# Shaping a minibinder for the terminase small subunit

The site on this terminase small subunit poses a problem of mixed chemistry: greasy helical surfaces lie among amides and charges of both signs. A binder must cover the former without stranding the latter away from water or a partner.

Target sequence: MYLIECANAYLAAVQLEQKEMDYQTAFAVMMVKKQLQSHVEFLQSEEMKLAEKYGEKDEKGNVKWTERGTFPYRDADAAAGYQKERRALGMTQVEDDFTVQHAPVPEKITPMQLEALEKFIVFGGEG

Starting binder, 64 residues in three helices: NKLRGLSKKQLKRYRKMARAAAKADGDSSFLILRLVFQMRKEGATSSEAAEIVNEYFEALEARQ

Predicted structure:
């Protein structure tokens, strides 16, 4: 399994979280997030290192983060380098030792959410 | 503080950032993950994070 797949599953699980969830769904979402937490934390930490490596710096040596959470690249070579390393980071393989969860079909779920969660949650009955 | 929630102004700002992340070339998952982590540090509730991620996915689907 690739780190980018873990990120997409984590985001889909976050998207499913609501104030009022039935117990089965809440447990499934919690377990998916728990199982993926270290992977997405690693991904985030490594991506921040890439921003430090390739980002334009201010007078104090800090990356020039915009208000939108983006950063300017130093130059075109830095932009290309960042994109290449970010892709390689997302294609890092991790162990497929996740416990599959079961939850009822939610009122609304998109094809993108289903695809992102297909290895982690089985929705519905005997499918 | 983690369960205090975000102000309406902060949420409006994060919605704009989520929509911008969905339009970014090739780094959108990393951007939205960063936003989620930042929101949680600022005390966002799970519901608020879900809303922002949903904004991102809706914008991403509209691009296709």

All structures and binding outcomes here come from computation, not experiment. Each round mutates the binder and compares the result with the best design so far.

## Round 1

If N54F were made, would binding to the target suffer?

Prediction: Yes, severely. Asn54, on binder helix 3, hydrogen-bonds to the target's Gln15. Phenylalanine keeps the contact but cannot form that bond, which probably explains the loss.

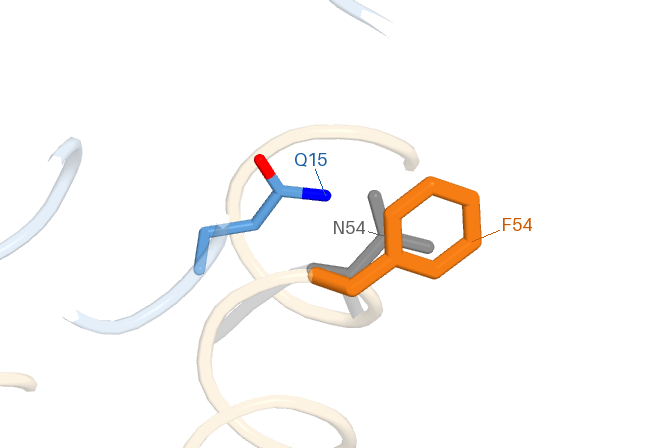
N54F beside the target's Gln15, with the old side chain gray, the new one orange and target residues blue. These views use one predicted model apiece and draw its polar contacts as dashes; some don't hold up in repeat predictions, and the text doesn't count them.

## Round 2

Does G26E represent an improvement in binding?

Prediction: No, binding is about the same. Gly26, in the binder loop before helix 2, grazes the target's Gln83 and Arg86. The glutamate finds no lasting partner here and is not kept.

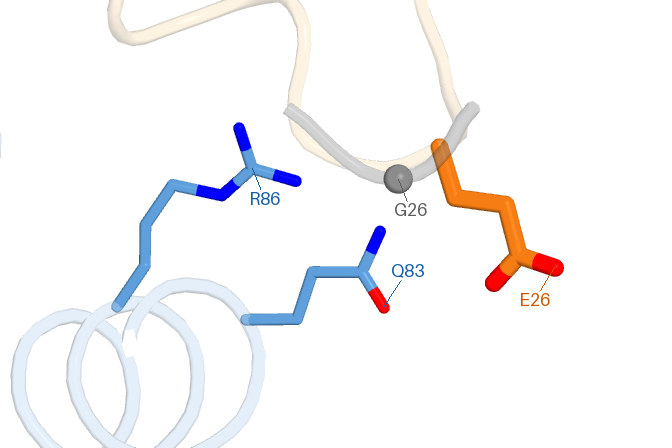
G26E with the target's Gln83 and Arg86.

## Round 3

Are D27N, F30L, R34H and F57L together bad news for binding?

Prediction: Yes, very bad, and no reliable binding arrangement emerges. Originally, Phe30 on binder helix 2 rests against the target's Ile4, Leu43, Glu47 and Arg86, while binder Arg34 forms a salt bridge with that glutamate. Phe57 on binder helix 3 covers the target's Leu11, Gln15 and Met112; the binder's loop residue Asp27 contributes little contact. Shrinking several interface side chains plausibly removes too much, but none can be singled out.

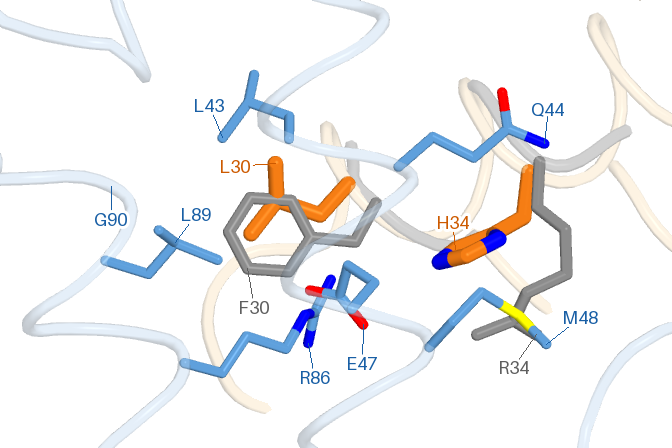
F30L and R34H with target residues including Leu43, Glu47 and Arg86.

## Round 4

Could R13N with A49F cost the binder some of its grip?

Prediction: Yes, the grip loosens sharply. Before and after, position 13 on binder helix 1 only brushes the target's Glu67, and position 49 on helix 3 only brushes the target's Val14. These contacts do not explain the loss.

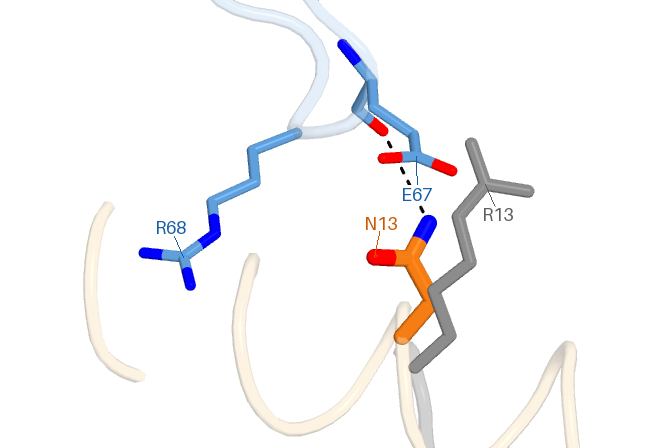
R13N near the target's Glu67 and Arg68.

## Round 5

Assess whether L33Y, R40T, A50R and L60I together damage binding.

Prediction: They do, badly. On binder helix 2, Tyr33 gains the target's Ala7, Leu11 and Leu43 but loses the leucine's contact with Tyr10, and Thr40 gives up the arginine's hydrogen bond to that same target tyrosine. On binder helix 3, Arg50 bonds to the backbone of the target's Glu17, while Ile60 leaves the target's Met112. The new contacts apparently cannot repay those lost.

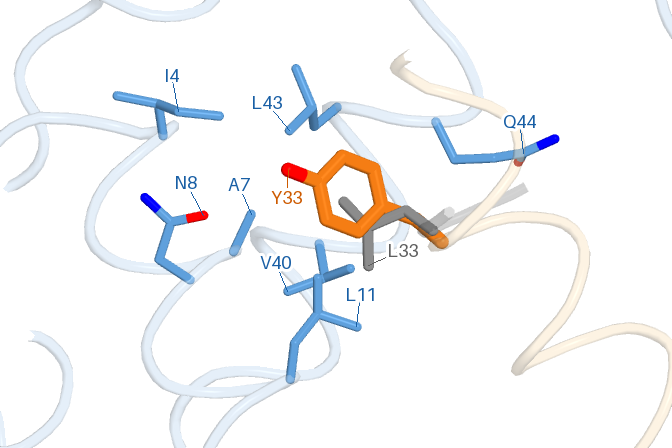
L33Y with target residues including Ala7, Leu11, Val40 and Leu43.

## Round 6

Would you expect R34L with F37M to destabilise the complex?

Prediction: Yes, probably greatly. Both sit on binder helix 2. Leucine cannot reproduce Arg34's salt bridge to the target's Glu47 or its hydrogen bond to the target's Gly69 backbone. Met37 keeps the ring's contacts with the target's Val40, Glu41 and Gln44 but misses Tyr10. Losing the charge pair is a likely, though untested, cause.

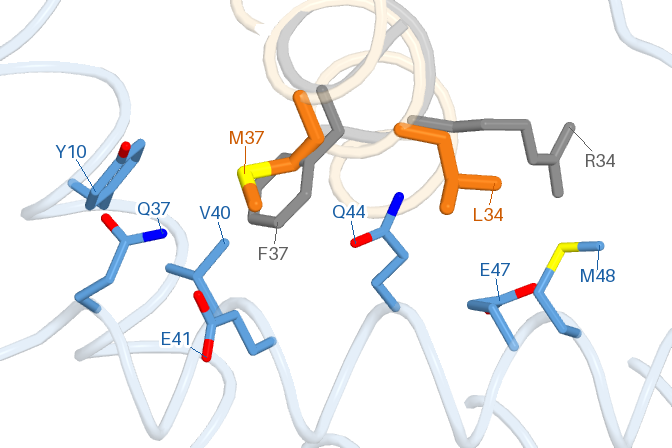
R34L and F37M with target residues including Tyr10, Gln44 and Glu47.

## Round 7

If L33K and L35H were made, would binding suffer?

Prediction: Yes, heavily, leaving no trustworthy model of the complex. On binder helix 2, Leu33 lies against the target's Tyr10 and Val40, a greasy spot where a charge would be costly to bury. Binder Leu35 has no lasting target contact, so histidine there might instead disturb the fold.

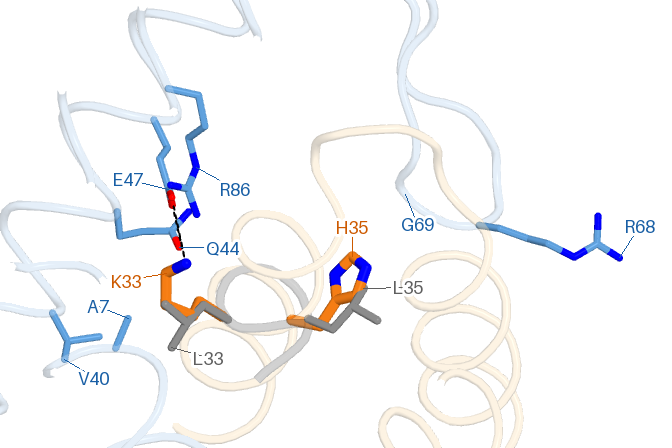
L33K and L35H with target residues including Ala7, Val40 and Gln44.

## Round 8

Does F37Y with A50F represent an improvement in binding?

Prediction: No, a regression. The binder shifts: its Tyr37 abandons the phenylalanine's site for the target's Met48, and its Phe50 meets the target's Tyr10 and Val14, whereas alanine met Gln15. The added bulk may not fit the original arrangement.

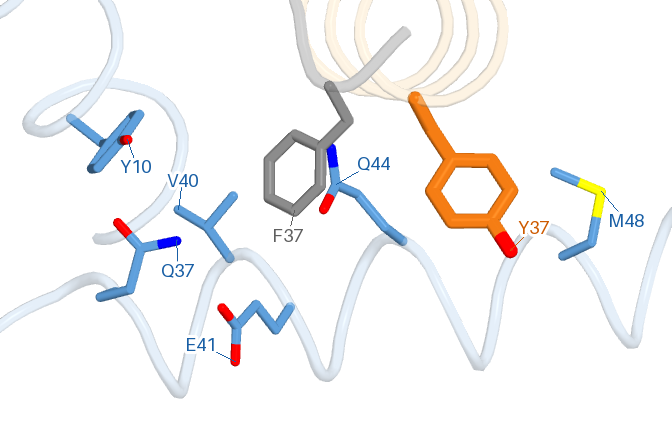
F37Y with target residues including Tyr10, Val40 and Met48.

## Round 9

Is the combination of G26N, R34E, F37Y and N54H bad news for binding?

Prediction: Yes, very bad, and the binder cannot be placed with any certainty. Reversing the charge at binder position 34, whose partner is the target's Glu47, should turn attraction into repulsion. The binder's loop, ring at 37 and partner for target Gln15 also change, so blame remains uncertain.

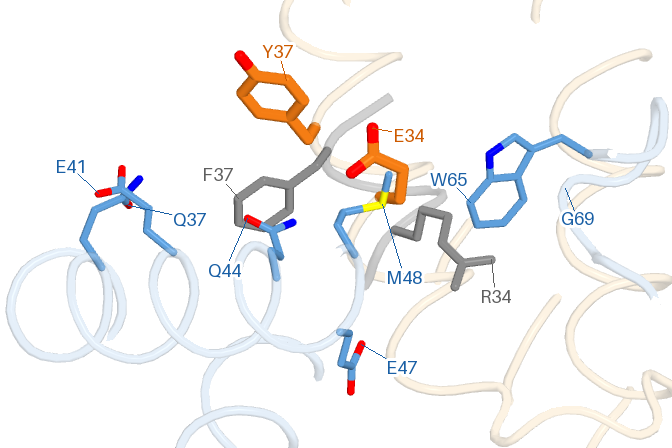
R34E and F37Y with target residues including Glu41, Gln44 and Glu47.

## Round 10

Could G26Y, L33M, A50G and F57Q together weaken the binder's grip?

Prediction: Yes, the grip loosens. Binder Tyr26 reaches the target's Tyr73, Tyr82 and Arg86, and binder Met33 adds the target's Ala7 and Leu11. On helix 3, however, Gly50 scarcely meets the target, and Gln57 retains only the target's Met112. Uncovering this end of the site may outweigh the gains.

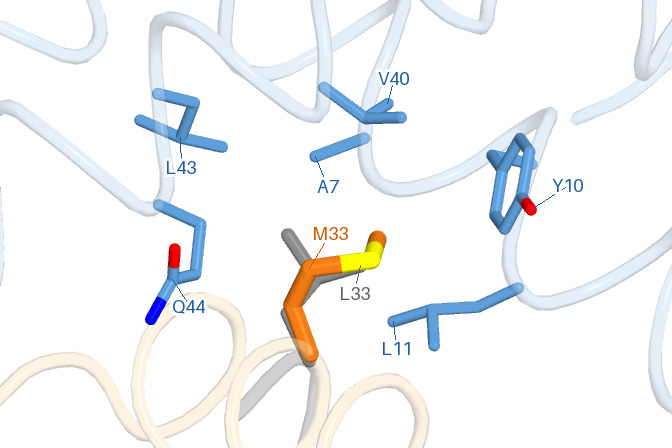
L33M with target residues including Ala7, Tyr10, Leu11 and Val40.

## Round 11

Assess whether V36A damages binding.

Prediction: It does, severely, and no dependable complex results. Val36 on binder helix 2 only skims the target's Leu11, too little to explain this. Its bulk may support the binder's own core.

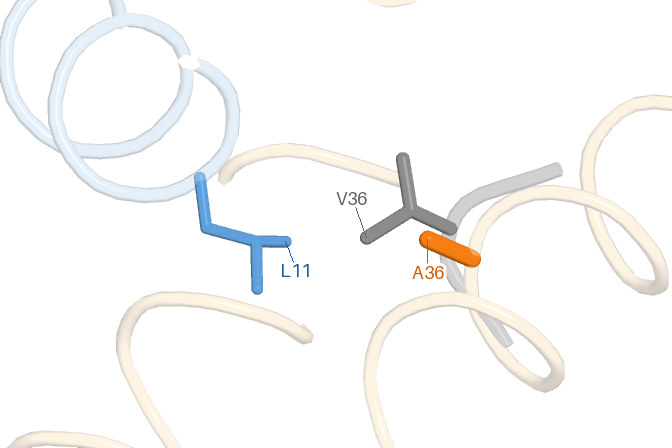
V36A near the target's Leu11.

## Round 12

Would you expect L31M with L33M to destabilise the complex?

Prediction: Yes, it is likely destabilised. On binder helix 2, Met31 settles against the target's Thr70, which leucine only grazed, and Met33 again adds the target's Ala7 and Leu11. The contacts offer no explanation, though methionine's flexibility can make it costly to hold still.

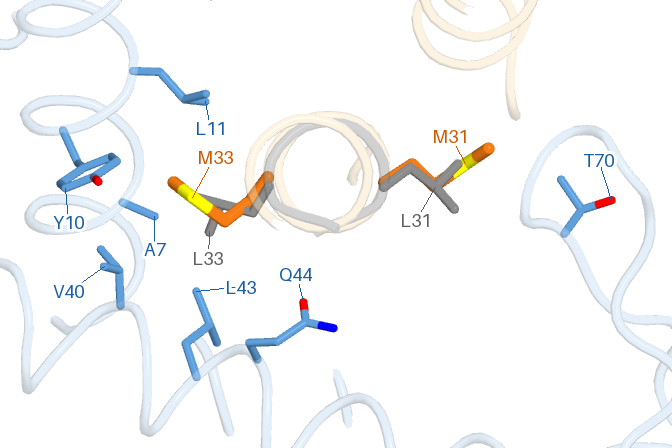
L31M and L33M with target residues including Ala7, Leu11 and Thr70.

## Round 13

If A49F alone were made, would binding suffer?

Prediction: Yes, greatly. Like alanine, the ring hardly meets the target's Val14, yet binder Leu33 loses the target's Tyr10 and binder Ala50 loses the target's Gln15. The bulk perhaps disturbs how the helices sit. This mutation could account for round 4 without R13N.

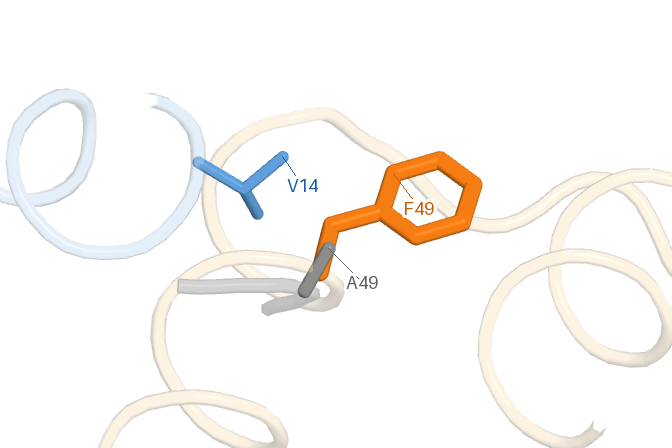
A49F near the target's Val14.

## Round 14

Do G26E, S29A, L31D and A50S together represent an improvement in binding?

Prediction: Yes, an improvement. Binder Asp31 replaces a marginal leucine contact with a salt bridge to the target's Arg86, despite the target's Glu47 nearby. Binder Glu26 now pairs with the target's Arg87 and makes a backbone hydrogen bond to Arg86. Binder Ser50 adds hydrogen bonds to the target backbone at Val14, Gln15 and Gln18, while binder Ala29 surrenders a bond to the target's Asn8.

Better polar matching is the probable gain, though G26E alone was neutral. All four mutations enter the best design so far.

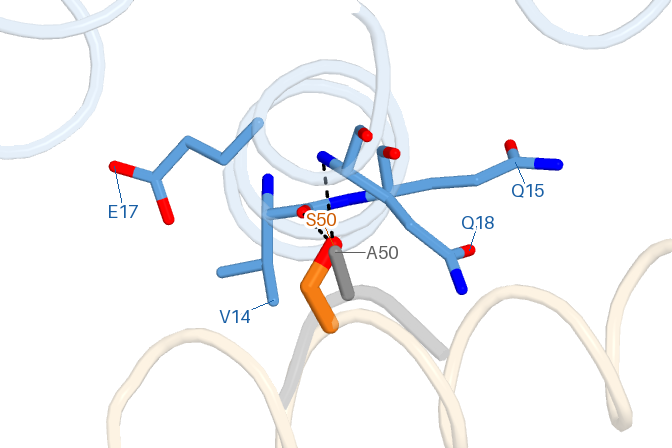
A50S with the target's Val14, Gln15, Glu17 and Gln18.

## Round 15

Is the combination of R13K, M17Q, V53L and N54V bad news for binding?

Prediction: Yes, very bad. On binder helix 1, Lys13 stays peripheral, and Gln17 adds a backbone bond with the target's Glu67 while keeping the methionine's contact with Arg68. On binder helix 3, Leu53 loses the valine's close fit to the target's Leu11, Val14 and Gln15, and Val54 cannot hydrogen-bond to that glutamine. Round 1 makes helix 3 the likelier culprit.

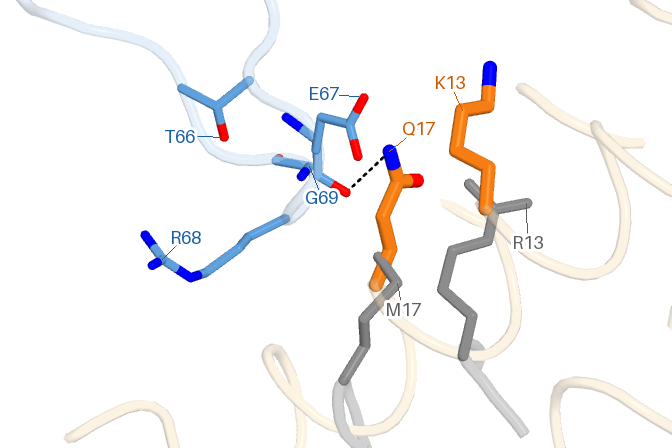
R13K and M17Q with the target's Thr66, Glu67, Arg68 and Gly69.

## Round 16

Could Q38K with E61K cost the binder some of its grip?

Prediction: No, the grip tightens. Gln38 on binder helix 2 only skirts the target's Glu67–Gly69 loop, and Glu61 on binder helix 3 hydrogen-bonds to the target's Thr110. Neither lysine keeps a lasting contact, so the gain is unexplained, though overall charge might contribute. Both are carried forward.

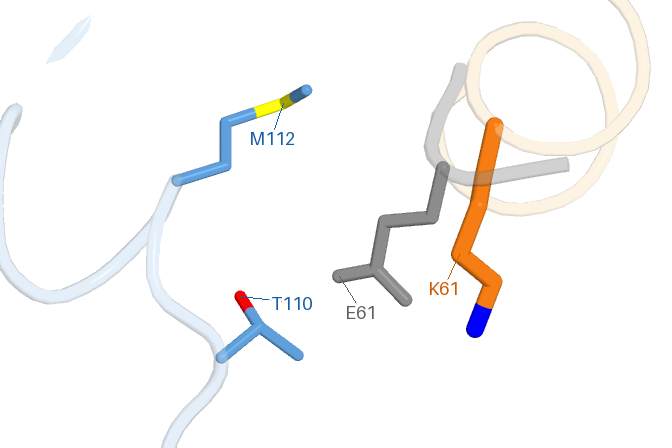
E61K near the target's Thr110 and Met112.

## Round 17

Assess whether D31G damages binding.

Prediction: It does; binding suffers. Binder Asp31's salt bridge to the target's Arg86 disappears, as do binder Glu26's links to the target's Arg86 and Arg87. Binder Asp25 picks up the target's Arg86, apparently without compensating. The aspartate at 31 seems to steady this polar network, and it stays.

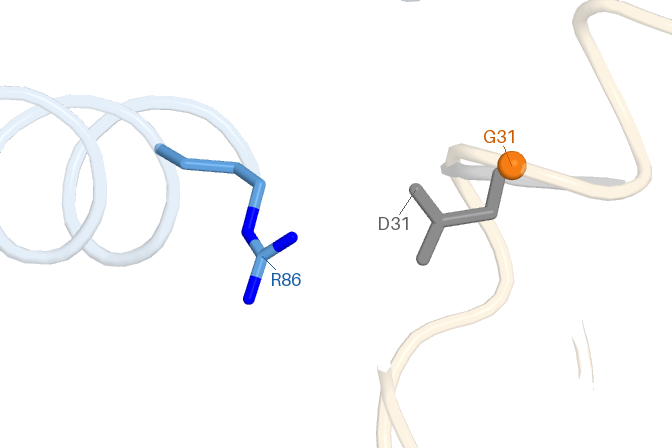
D31G beside the target's Arg86.

## Round 18

Would you expect I32M to destabilise the complex?

Prediction: No, it is likely stabilised. Both side chains lie against the target's Leu11 from binder helix 2. With methionine, binder Ala29 gains the target's Ile4, and binder Ser46 and Ser47 gain the target's Glu17 and Lys19, although binder Leu33 loses Leu11 on the target. The unbranched chain may let the helices settle better. I32M is kept.

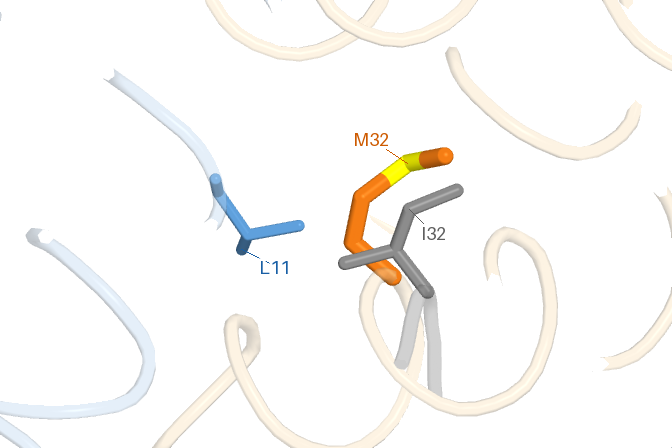
I32M beside the target's Leu11.

## Round 19

If F30M were made, would binding suffer?

Prediction: No, it would hold roughly steady. Binder Met30 keeps the ring's contacts with the target's Ile4, Leu43, Glu47, Arg86 and Leu89, missing only Gly90. Nonpolar bulk seems to matter more than aromaticity here. With no clear gain, Phe30 stays.

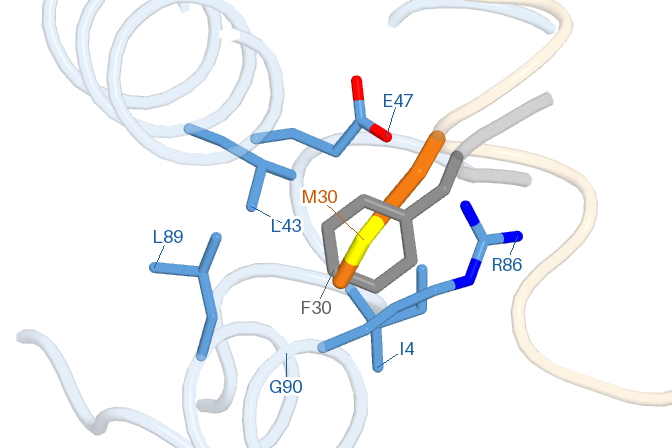
F30M with the target's Ile4, Leu43, Glu47, Arg86, Leu89 and Gly90.

## What this target wants

The best design overall comes from round 18 and carries G26E, S29A, L31D, I32M, Q38K, A50S and E61K. It is predicted to bind far better than the start, with a confidently modelled interface.

Final sequence: NKLRGLSKKQLKRYRKMARAAAKADEDSAFDMLRLVFKMRKEGATSSEASEIVNEYFEALKARQ

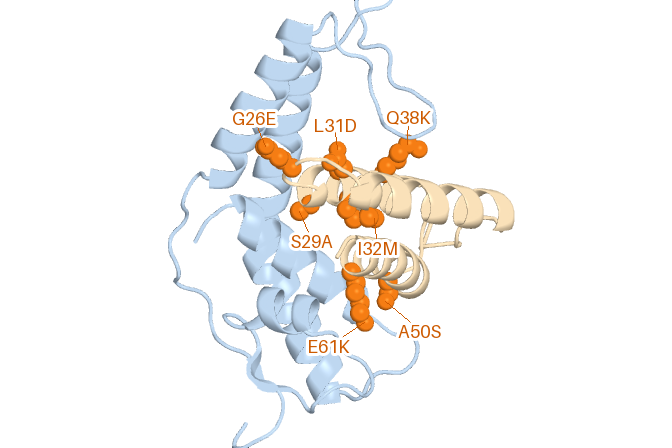
The final complex, with the target pale blue, the binder pale orange and side chains that differ from the start as orange spheres.

The predictions favor a mostly nonpolar face on binder helix 2: phenylalanine or methionine at 30, methionine at 32, leucine at 33 and phenylalanine at 37, backed by valine at 36. Beside it, they favor aspartate at 31 for the target's Arg86 and arginine at 34 for the target's Glu47.

On binder helix 3, they favor small residues at 49 and 50, with serine able to bond to the target backbone from 50, and asparagine at 54 for the target's Gln15. Binder Val53, Phe57 and Leu60 cover the target's Leu11, Val14 and Met112.

Avoid bulk at binder position 49, shrinking 36, and stripping the polar groups from 31 or 54. Charge at 33 and replacement of Arg34 also look unfavorable, though they were tested only in combinations. Extra contacts alone do not guarantee better predicted binding.